Target, paired amphipathic helix protein SIN3 4-like from the IRL clade: MSGSSSANNVISTDDTLVYLDEIKDAFKDEVEKFNDFIEIMRDFKERRIDVEDVASRVKELFKEHEELLMKFNNYLPDEYKISPQ

Starting antibody Fv, with heavy (H:) and light (L:) chains each numbered sequentially: VH: EVQLQESGPSLVKPSQTLSLTCSVTGDSITSNMWSWIRKFPGNKLEYMGYIKPDGSTYYHPSLKSRISITRDTSKNQHYLQLSSVTTEDTATYYCANGGLDYWGEGTLVTVSA VL: DIVLTQSPATLSVTPGDSVSLSCRASQSVIFILHWYQQKSHESPRLLIKYADELDSGIPSRFSGSGSGTDFTLSINSVETEDFGMYFCQQSYLKPFTFGGGTKLEIK

Predicted structure:
Amino acid sequence: MSGSSSANNVISTDDTLVYLDEIKDAFKDEVEKFNDFIEIMRDFKERRIDVEDVASRVKELFKEHEELLMKFNNYLPDEYKISPQ
Amino acid sequence: EVQLQESGPSLVKPSQTLSLTCSVTGDSITSNMWSWIRKFPGNKLEYMGYIKPDGSTYYHPSLKSRISITRDTSKNQHYLQLSSVTTEDTATYYCANGGLDYWGEGTLVTVSA
Amino acid sequence: DIVLTQSPATLSVTPGDSVSLSCRASQSVIFILHWYQQKSHESPRLLIKYADELDSGIPSRFSGSGSGTDFTLSINSVETEDFGMYFCQQSYLKPFTFGGGTKLEIK
């Protein structure tokens, strides 16, 4: 949990839970895409991919959901921040 | 259970290439990230790099010109090569998985004339 | 590069004492910080992953806390097998880095 835009950013547990609900809601009619997001997170947790890989796969997954993509940037290092396409 | 074991020479002369092997049992080399870490005298740890399941690699920038991490899937082994070594490369070398929850026993490599 | 600064460098305690070890990052790693123990002549052993998740098989006297730049490893009632080196490590931004370590030694 952490925020963006400063050296000591903190994202609350509540903020993260709200964001996860937003993702789930955005993909409610596209269950396969929500499952893809969960798989990206699991691959990262199990160290099959690194943060750069996460950023790349999330950019593609959220390409039609700019608001979700911008919120994901709060979890990424500045070097890996995703620009909307 | 995943087990890792390093093997290779314990003494290498300056300017030579240090070559180490990591033998992996209990997991397929292609299902995980595999890492090399070294511990210098004085307890300083350095994450040297890794190889991902798709075969792509990452190397610490300070080592990029001298390091190569490769694998042989038929032997379930991955390898470290570090060229042009100096006495500053003297360290204990460890292989590990990507999560660093499984480590080899480590092998001390001394670079000395 | 993210620099992890551990303090104190050495901590001398008696078994039964409770202790806290600090790891401070030069920039936020959100929660992607891990703790390792290394005893003499052994390989490092993962204790805590992602700031506060105890790895499987690690005694419950170990715990982790913190986020952003400030992290703590706590040992409630130190046991004789706990003496050794403790390292923090971040896997948030390449190059991945380790802290300089804290030596936990018997008083």
């Amino acid at each position: 949990m952490s925020g963006s835009s400063s050296a000591n950013n903190v994202i609350s547990t509540d903020d993260t839970l709200v964001y996860l609900d937003e993702i789930k809601d955005a993909f409610k009619d596209e269950v396969e895409k929500f499952n893809d997001f969960i798989e990206i997170m699991r691959d990262f947790k199990e160290r099959r991919i690194d943060v750069e890989d996460v950023a790349s796969r999330v950019k593609e997954l959220f390409k039609e959901h700019e608001e979700l993509l911008m919120k994901f940037n709060n979890y990424l290092p500045d070097e890996y921040k995703i620009s909307p396409q | 259970e995943v087990q890792l074991q390093e093997s290779g020479p314990s003494l290498v002369k300056p300017s030579q290439t240090l070559s180490l092997t990591c033998s992996v049992t209990g997991d397929s080399i292609t299902s995980n990230m595999w890492s090399w870490i070294r511990k210098f005298p004085g307890n300083k740890l350095e994450y040297m790099g890794y190889i991902k399941p798709d075969g792509s690699t990452y190397y610490h920038p300070s080592l990029k010109s001298r390091i190569s991490i490769t694998r042989d899937t038929s032997k379930n082994q991955h390898y470290l090569q570090l060229s042009s070594v100096t006495t500053e490369d003297t360290a204990t070398y460890y292989c590990a998985n990507g999560g660093l929850d499984y480590w080899g026993e480590g092998t001390l490599v001394t670079v000395s004339a | 590069d993210i620099v992890l600064t551990q303090s104190p460098a050495t901590l001398s305690v008696t078994p039964g004492d409770s202790v806290s070890l600090s790891c401070r990052a030069s920039q936020s790693v959100i929660f992607i910080l891990h703790w390792y123990q290394q005893k003499s002549h052994e390989s490092p052993r993962l204790l805590i992953k992602y700031a506060d998740e105890l790895d499987s098989g690690i005694p419950s006297r170990f715990s982790g806390s913190g986020s952003g730049t400030d992290f703590t490893l706590s040992i409630n009632s130190v046991e004789t097998e706990d003496f050794g080196m403790y390292f923090c490590q971040q896997s948030y931004l390449k190059p991945f880095t380790f802290g300089g370590g804290t030596k936990l030694e018997i008083k």

All structures and binding changes described here are computed predictions, and none has been checked by measurement.

## Trial 1

What follows from swapping F to L at position L:31 and Y to T at L:92?

Result: The pair is predicted to diminish binding sharply. L:F31 lay against target M1, while L:Y92 touched target P77 and hydrogen-bonded to the backbone of Y75 and L76. Threonine probably cannot reach as far, but the new complex is not reliably modelled.

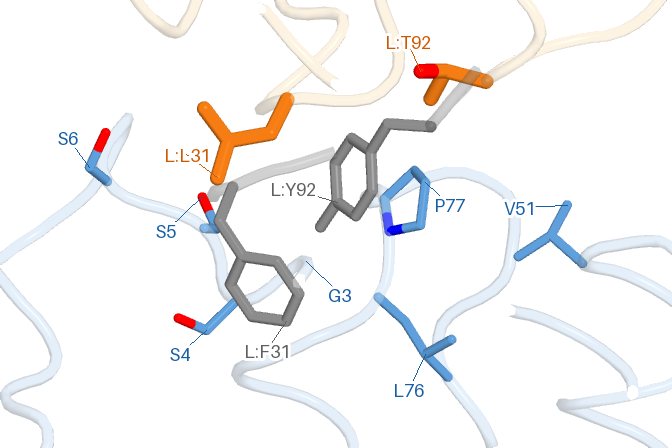
Y to T at L:92 and F to L at L:31 near target S4, L76 and P77, with old side chains gray, new ones orange and target residues blue. Throughout, dashed lines are the polar contacts of just the one model drawn; a bond that most other predictions lack is treated as absent in the text.

## Trial 2

How do G to D at H:98, F to L at L:31 and Y to F at L:92 fare?

Result: They are predicted to diminish binding. H:G98 made a backbone hydrogen bond to target R47, and phenylalanine lacks the hydroxyl of L:Y92. Either change could matter, though the new geometry is too uncertain to tell.

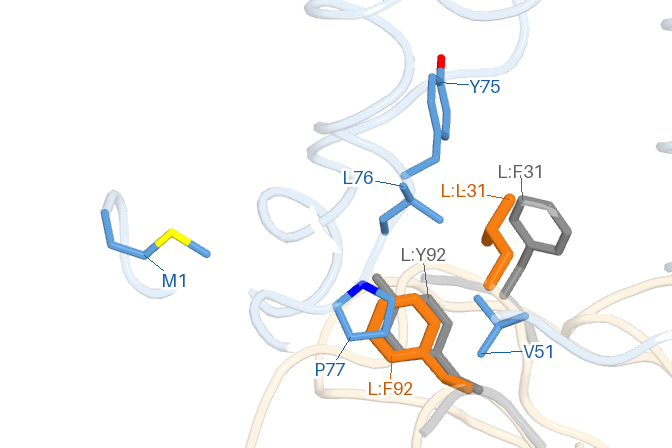
Y to F at L:92 and F to L at L:31, with target M1, Y75, L76 and P77.

## Trial 3

What about G to R at H:98, S to T at L:28 and Y to E at L:50?

Result: Predicted binding diminishes. The swaps remove the L:Y50 side chain, which rested on target K45 and hydrogen-bonded to its backbone. Without a dependable new structure, the cause stays open.

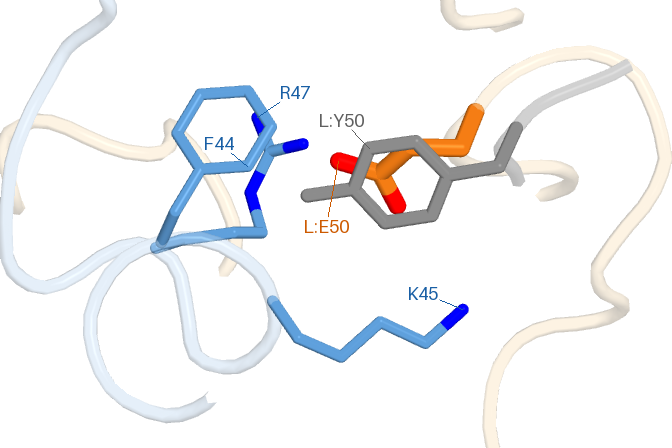
Y to E at L:50, with target F44, K45 and R47.

## Trial 4

What happens with L to K at L:93, K to R at L:94 and F to Y at L:96?

Result: The set is predicted to boost binding and becomes the baseline. L:K93 keeps leucine's contacts with target P77 and E79 and adds a salt bridge to E79. L:R94 preserves the bridges to target D50 and E52 and gains a hydrogen bond to Y80, while L:Y96 makes no lasting contact. Long, positive side chains appear to suit this acidic patch.

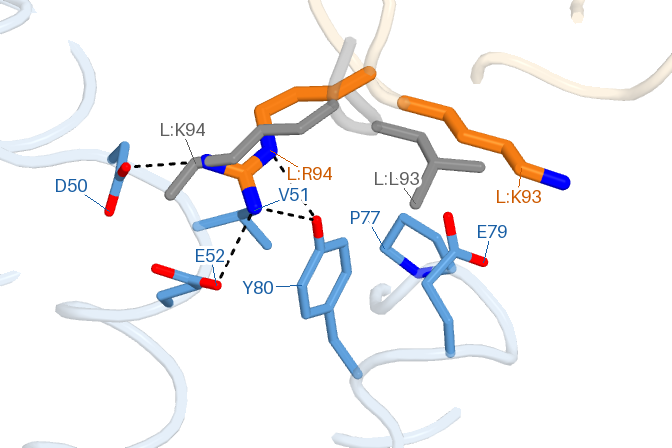
K to R at L:94 and L to K at L:93, with target D50, E52, E79 and Y80.

## Trial 5

How does the baseline respond to Y to I at L:50, Y to F at L:92 and K to Y at L:93?

Result: These swaps are predicted to diminish binding. All three positions still touch the target, but they lose the hydrogen bonds to its backbone at K45, Y75 and L76, and the salt bridge to E79. A new bridge from L:K49 to target E46 apparently does not compensate.

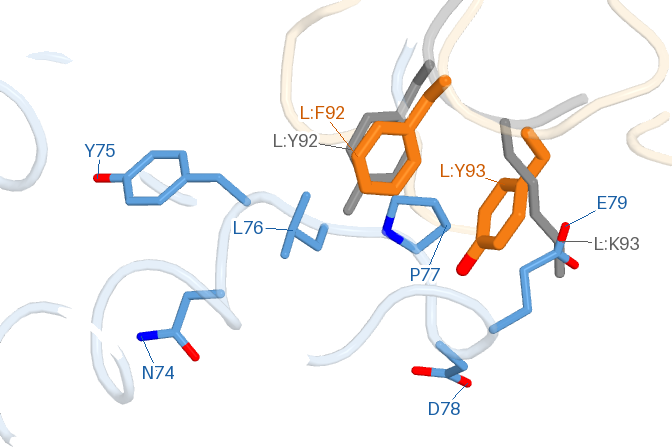
Y to F at L:92 and K to Y at L:93, with target Y75, L76, P77 and E79.

## Trial 6

What comes of I to A at L:32 with A to I at L:51?

Result: The pair is predicted to boost binding, and both swaps join the baseline. L:32 gives up its contact with target F44, and neither new side chain steadily touches the target. The binder shifts and L:F31 meets target S4, but the contacts offer no clear explanation.

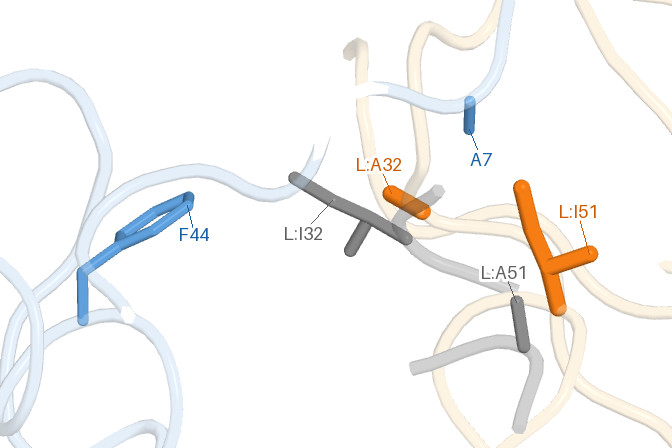
I to A at L:32 and A to I at L:51, with target A7 and F44.

## Trial 7

What do N to Y at H:32 and M to Q at H:33 do?

Result: They are predicted to diminish binding greatly. H:M33 lay across target R47, R48 and I49. Glutamine contacts only R47, and H:32 remains peripheral. The shifted binder gains backbone hydrogen bonds to R47, yet losing methionine's broad nonpolar contact may cost more.

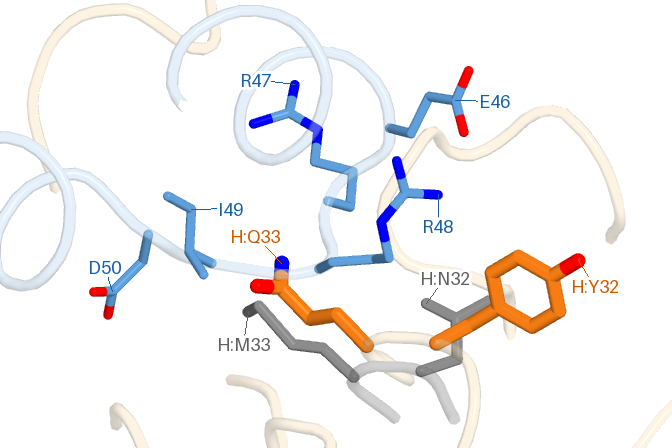
M to Q at H:33 and N to Y at H:32, with target R47, R48 and I49.

## Trial 8

What is the effect of E to D at L:53 and Y to N at L:92?

Result: Computed binding diminishes steeply. L:D53 retains the salt bridge to target K45. L:N92 only grazes target P77, losing tyrosine's packing and hydrogen bonds at Y75 and L76, which makes it the likelier cause.

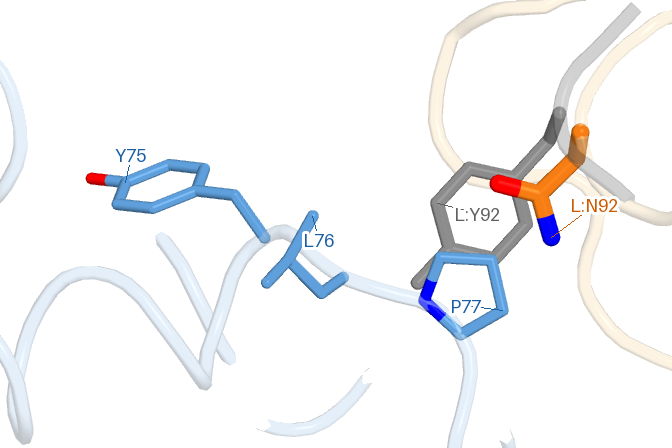
Y to N at L:92, with target Y75, L76 and P77.

## Trial 9

How do S to T at H:31 and Y to M at L:50 compare with the baseline?

Result: They are predicted to diminish binding. H:31 still only brushes target R48. L:M50 stays against target K45 but loses the hydrogen bond to its backbone. The binder also moves, trading contacts around target R47, so that bond may be only part of the reason.

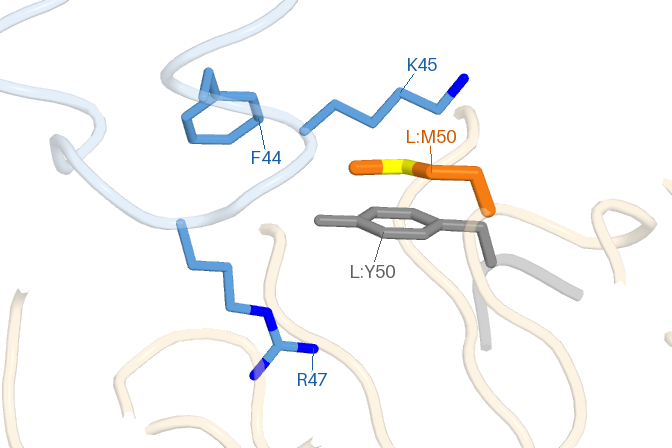
Y to M at L:50, with target F44, K45 and R47.

## Trial 10

What follows from F to T at L:31, Y to W at L:50 and E to W at L:53?

Result: The trio is predicted to diminish binding strongly. L:W50 keeps the hydrogen bond to target K45 and adds contact with F44. However, L:W53 cannot form glutamate's salt bridge to K45, and L:T31 lets go of target S4. Those losses plausibly outweigh the added packing.

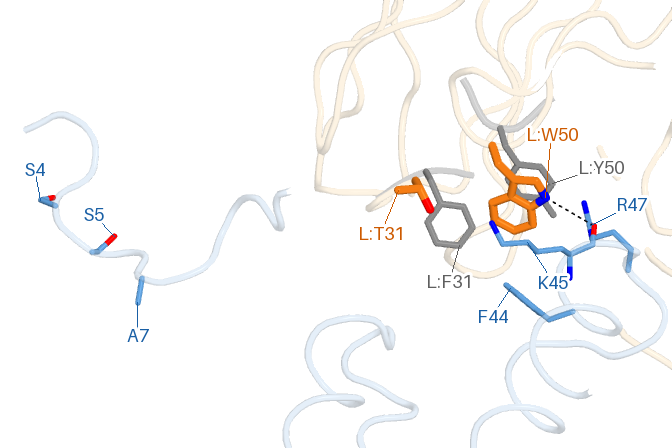
Y to W at L:50 and F to T at L:31, with target S4, F44 and K45.

## Trial 11

What happens with I to L at L:30 and S to T at L:91?

Result: These swaps are predicted to boost binding and are carried into the baseline. L:L30 settles against target I11 and Y75, which isoleucine only skimmed, while L:91 remains at the edge of target R47. Leucine's different branching may fit this hydrophobic spot better, although it is not tested alone.

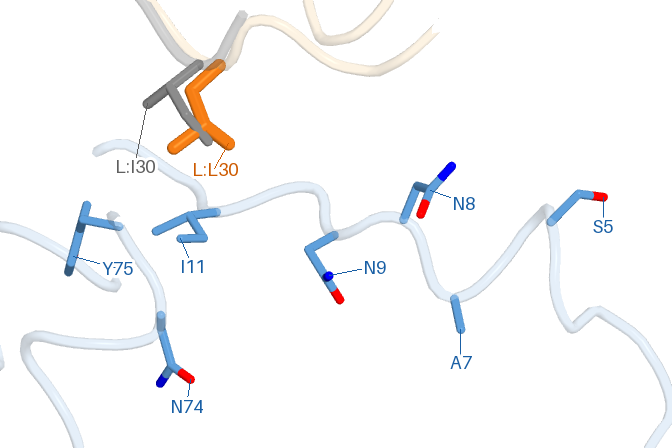
I to L at L:30, with target I11, N74 and Y75.

## Trial 12

What about S to Q at H:31 and Y to K at H:50?

Result: Binding is predicted to diminish markedly. H:Y50 pressed against target D50 and hydrogen-bonded to it. Lysine offers a complementary charge but perhaps not the shape of the ring. No trustworthy structure is available to check this.

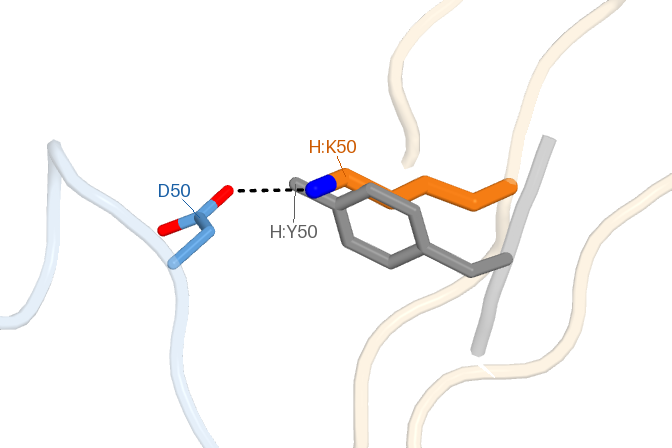
Y to K at H:50, with target D50.

## Trial 13

How do M to Y at H:33 and Y to V at L:92 fare?

Result: Together they are predicted to diminish binding severely. A rigid ring may fit poorly where methionine lay along target R47 to I49, and valine cannot replace tyrosine's hydrogen bond to target L76. Both ideas are tentative because the binder's placement is uncertain.

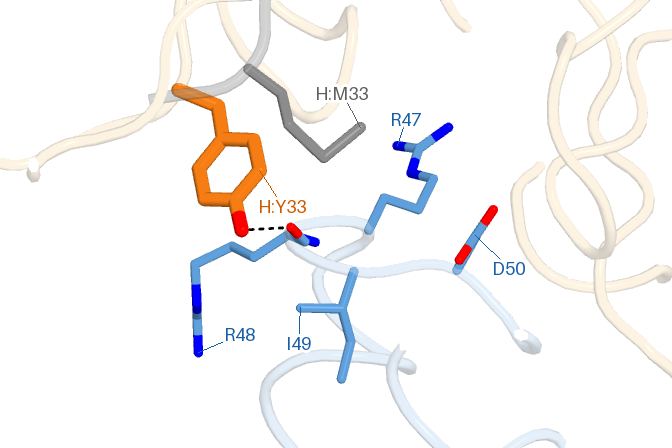
M to Y at H:33, with target R47, R48, I49 and D50.

## Trial 14

What comes of N to F at H:32 and Y to P at L:50?

Result: Predicted binding is essentially unchanged, and the baseline stays. L:P50 loses the contacts with target K45. Meanwhile H:F32 and H:P53 rest against target R48, and H:M33 gains contacts with target R47 and D50. The heavy chain's gains may offset the light chain's loss.

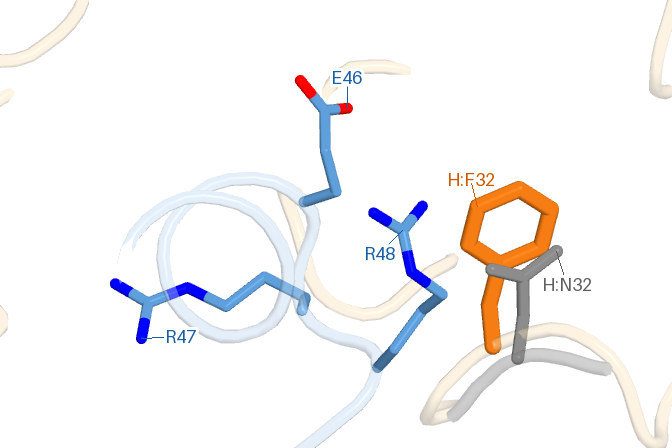
N to F at H:32, with target E46, R47 and R48.

## Trial 15

What does T to E at L:91 do alone?

Result: It is predicted to boost binding and enters the baseline. Threonine hardly reached target R47, whereas the longer, negative glutamate forms a salt bridge with it, the likely source of the gain. H:M33 also adds a backbone hydrogen bond with R47, and H:P53 takes over its contact with target R48.

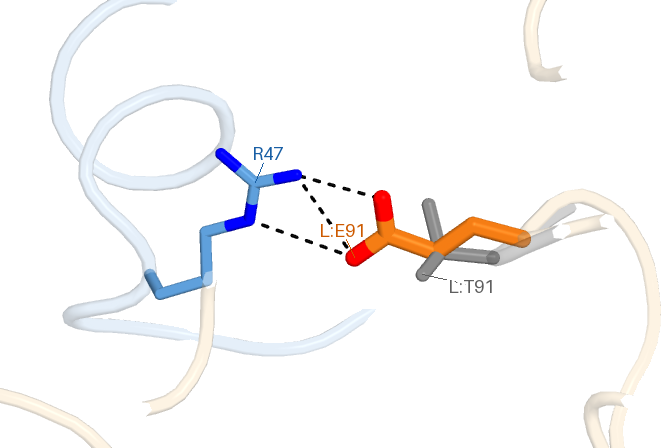
T to E at L:91, with target R47.

## What the target wants

The best design combines the swaps of trials 4, 6, 11 and 15 and is predicted to bind far better than the start: VH: EVQLQESGPSLVKPSQTLSLTCSVTGDSITSNMWSWIRKFPGNKLEYMGYIKPDGSTYYHPSLKSRISITRDTSKNQHYLQLSSVTTEDTATYYCANGGLDYWGEGTLVTVSA VL: DIVLTQSPATLSVTPGDSVSLSCRASQSVLFALHWYQQKSHESPRLLIKYIDELDSGIPSRFSGSGSGTDFTLSINSVETEDFGMYFCQQEYKRPYTFGGGTKLEIK

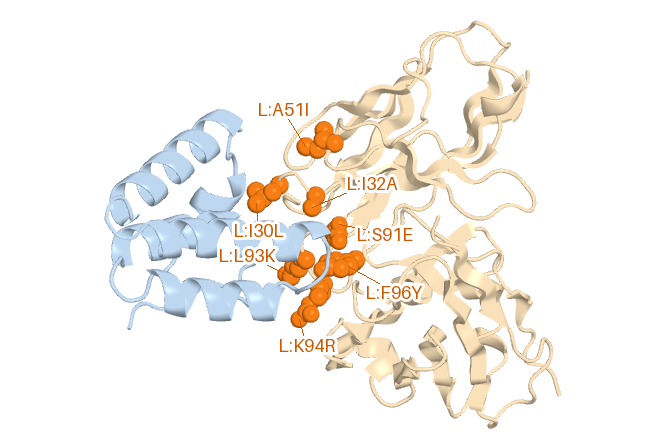
The final complex, with the target pale blue, the binder pale orange and side chains that differ from the start as orange spheres.

The predictions favor matched charges: glutamate at L:91 for target R47, arginine at L:94 for target D50 and E52, and lysine at H:52 for target D50 and D53. Lysine is also kept at L:93, though it ends up touching target P77 without its earlier salt bridge.

They also favor tyrosines that both pack and hydrogen-bond, at L:92 against target Y75 to P77 and at H:50 against target D50. Nonpolar contact comes from methionine at H:33, along target R47 and I49, and leucine at L:30, against target I11 and Y75. L:Y50, which finally hydrogen-bonds to target R47, seems useful but less essential, since one design without it holds level.

The predictions argue against replacing L:Y92, H:M33 or H:Y50, and against putting a charge at H:98. Those swaps always come with others, so their individual costs remain inferred.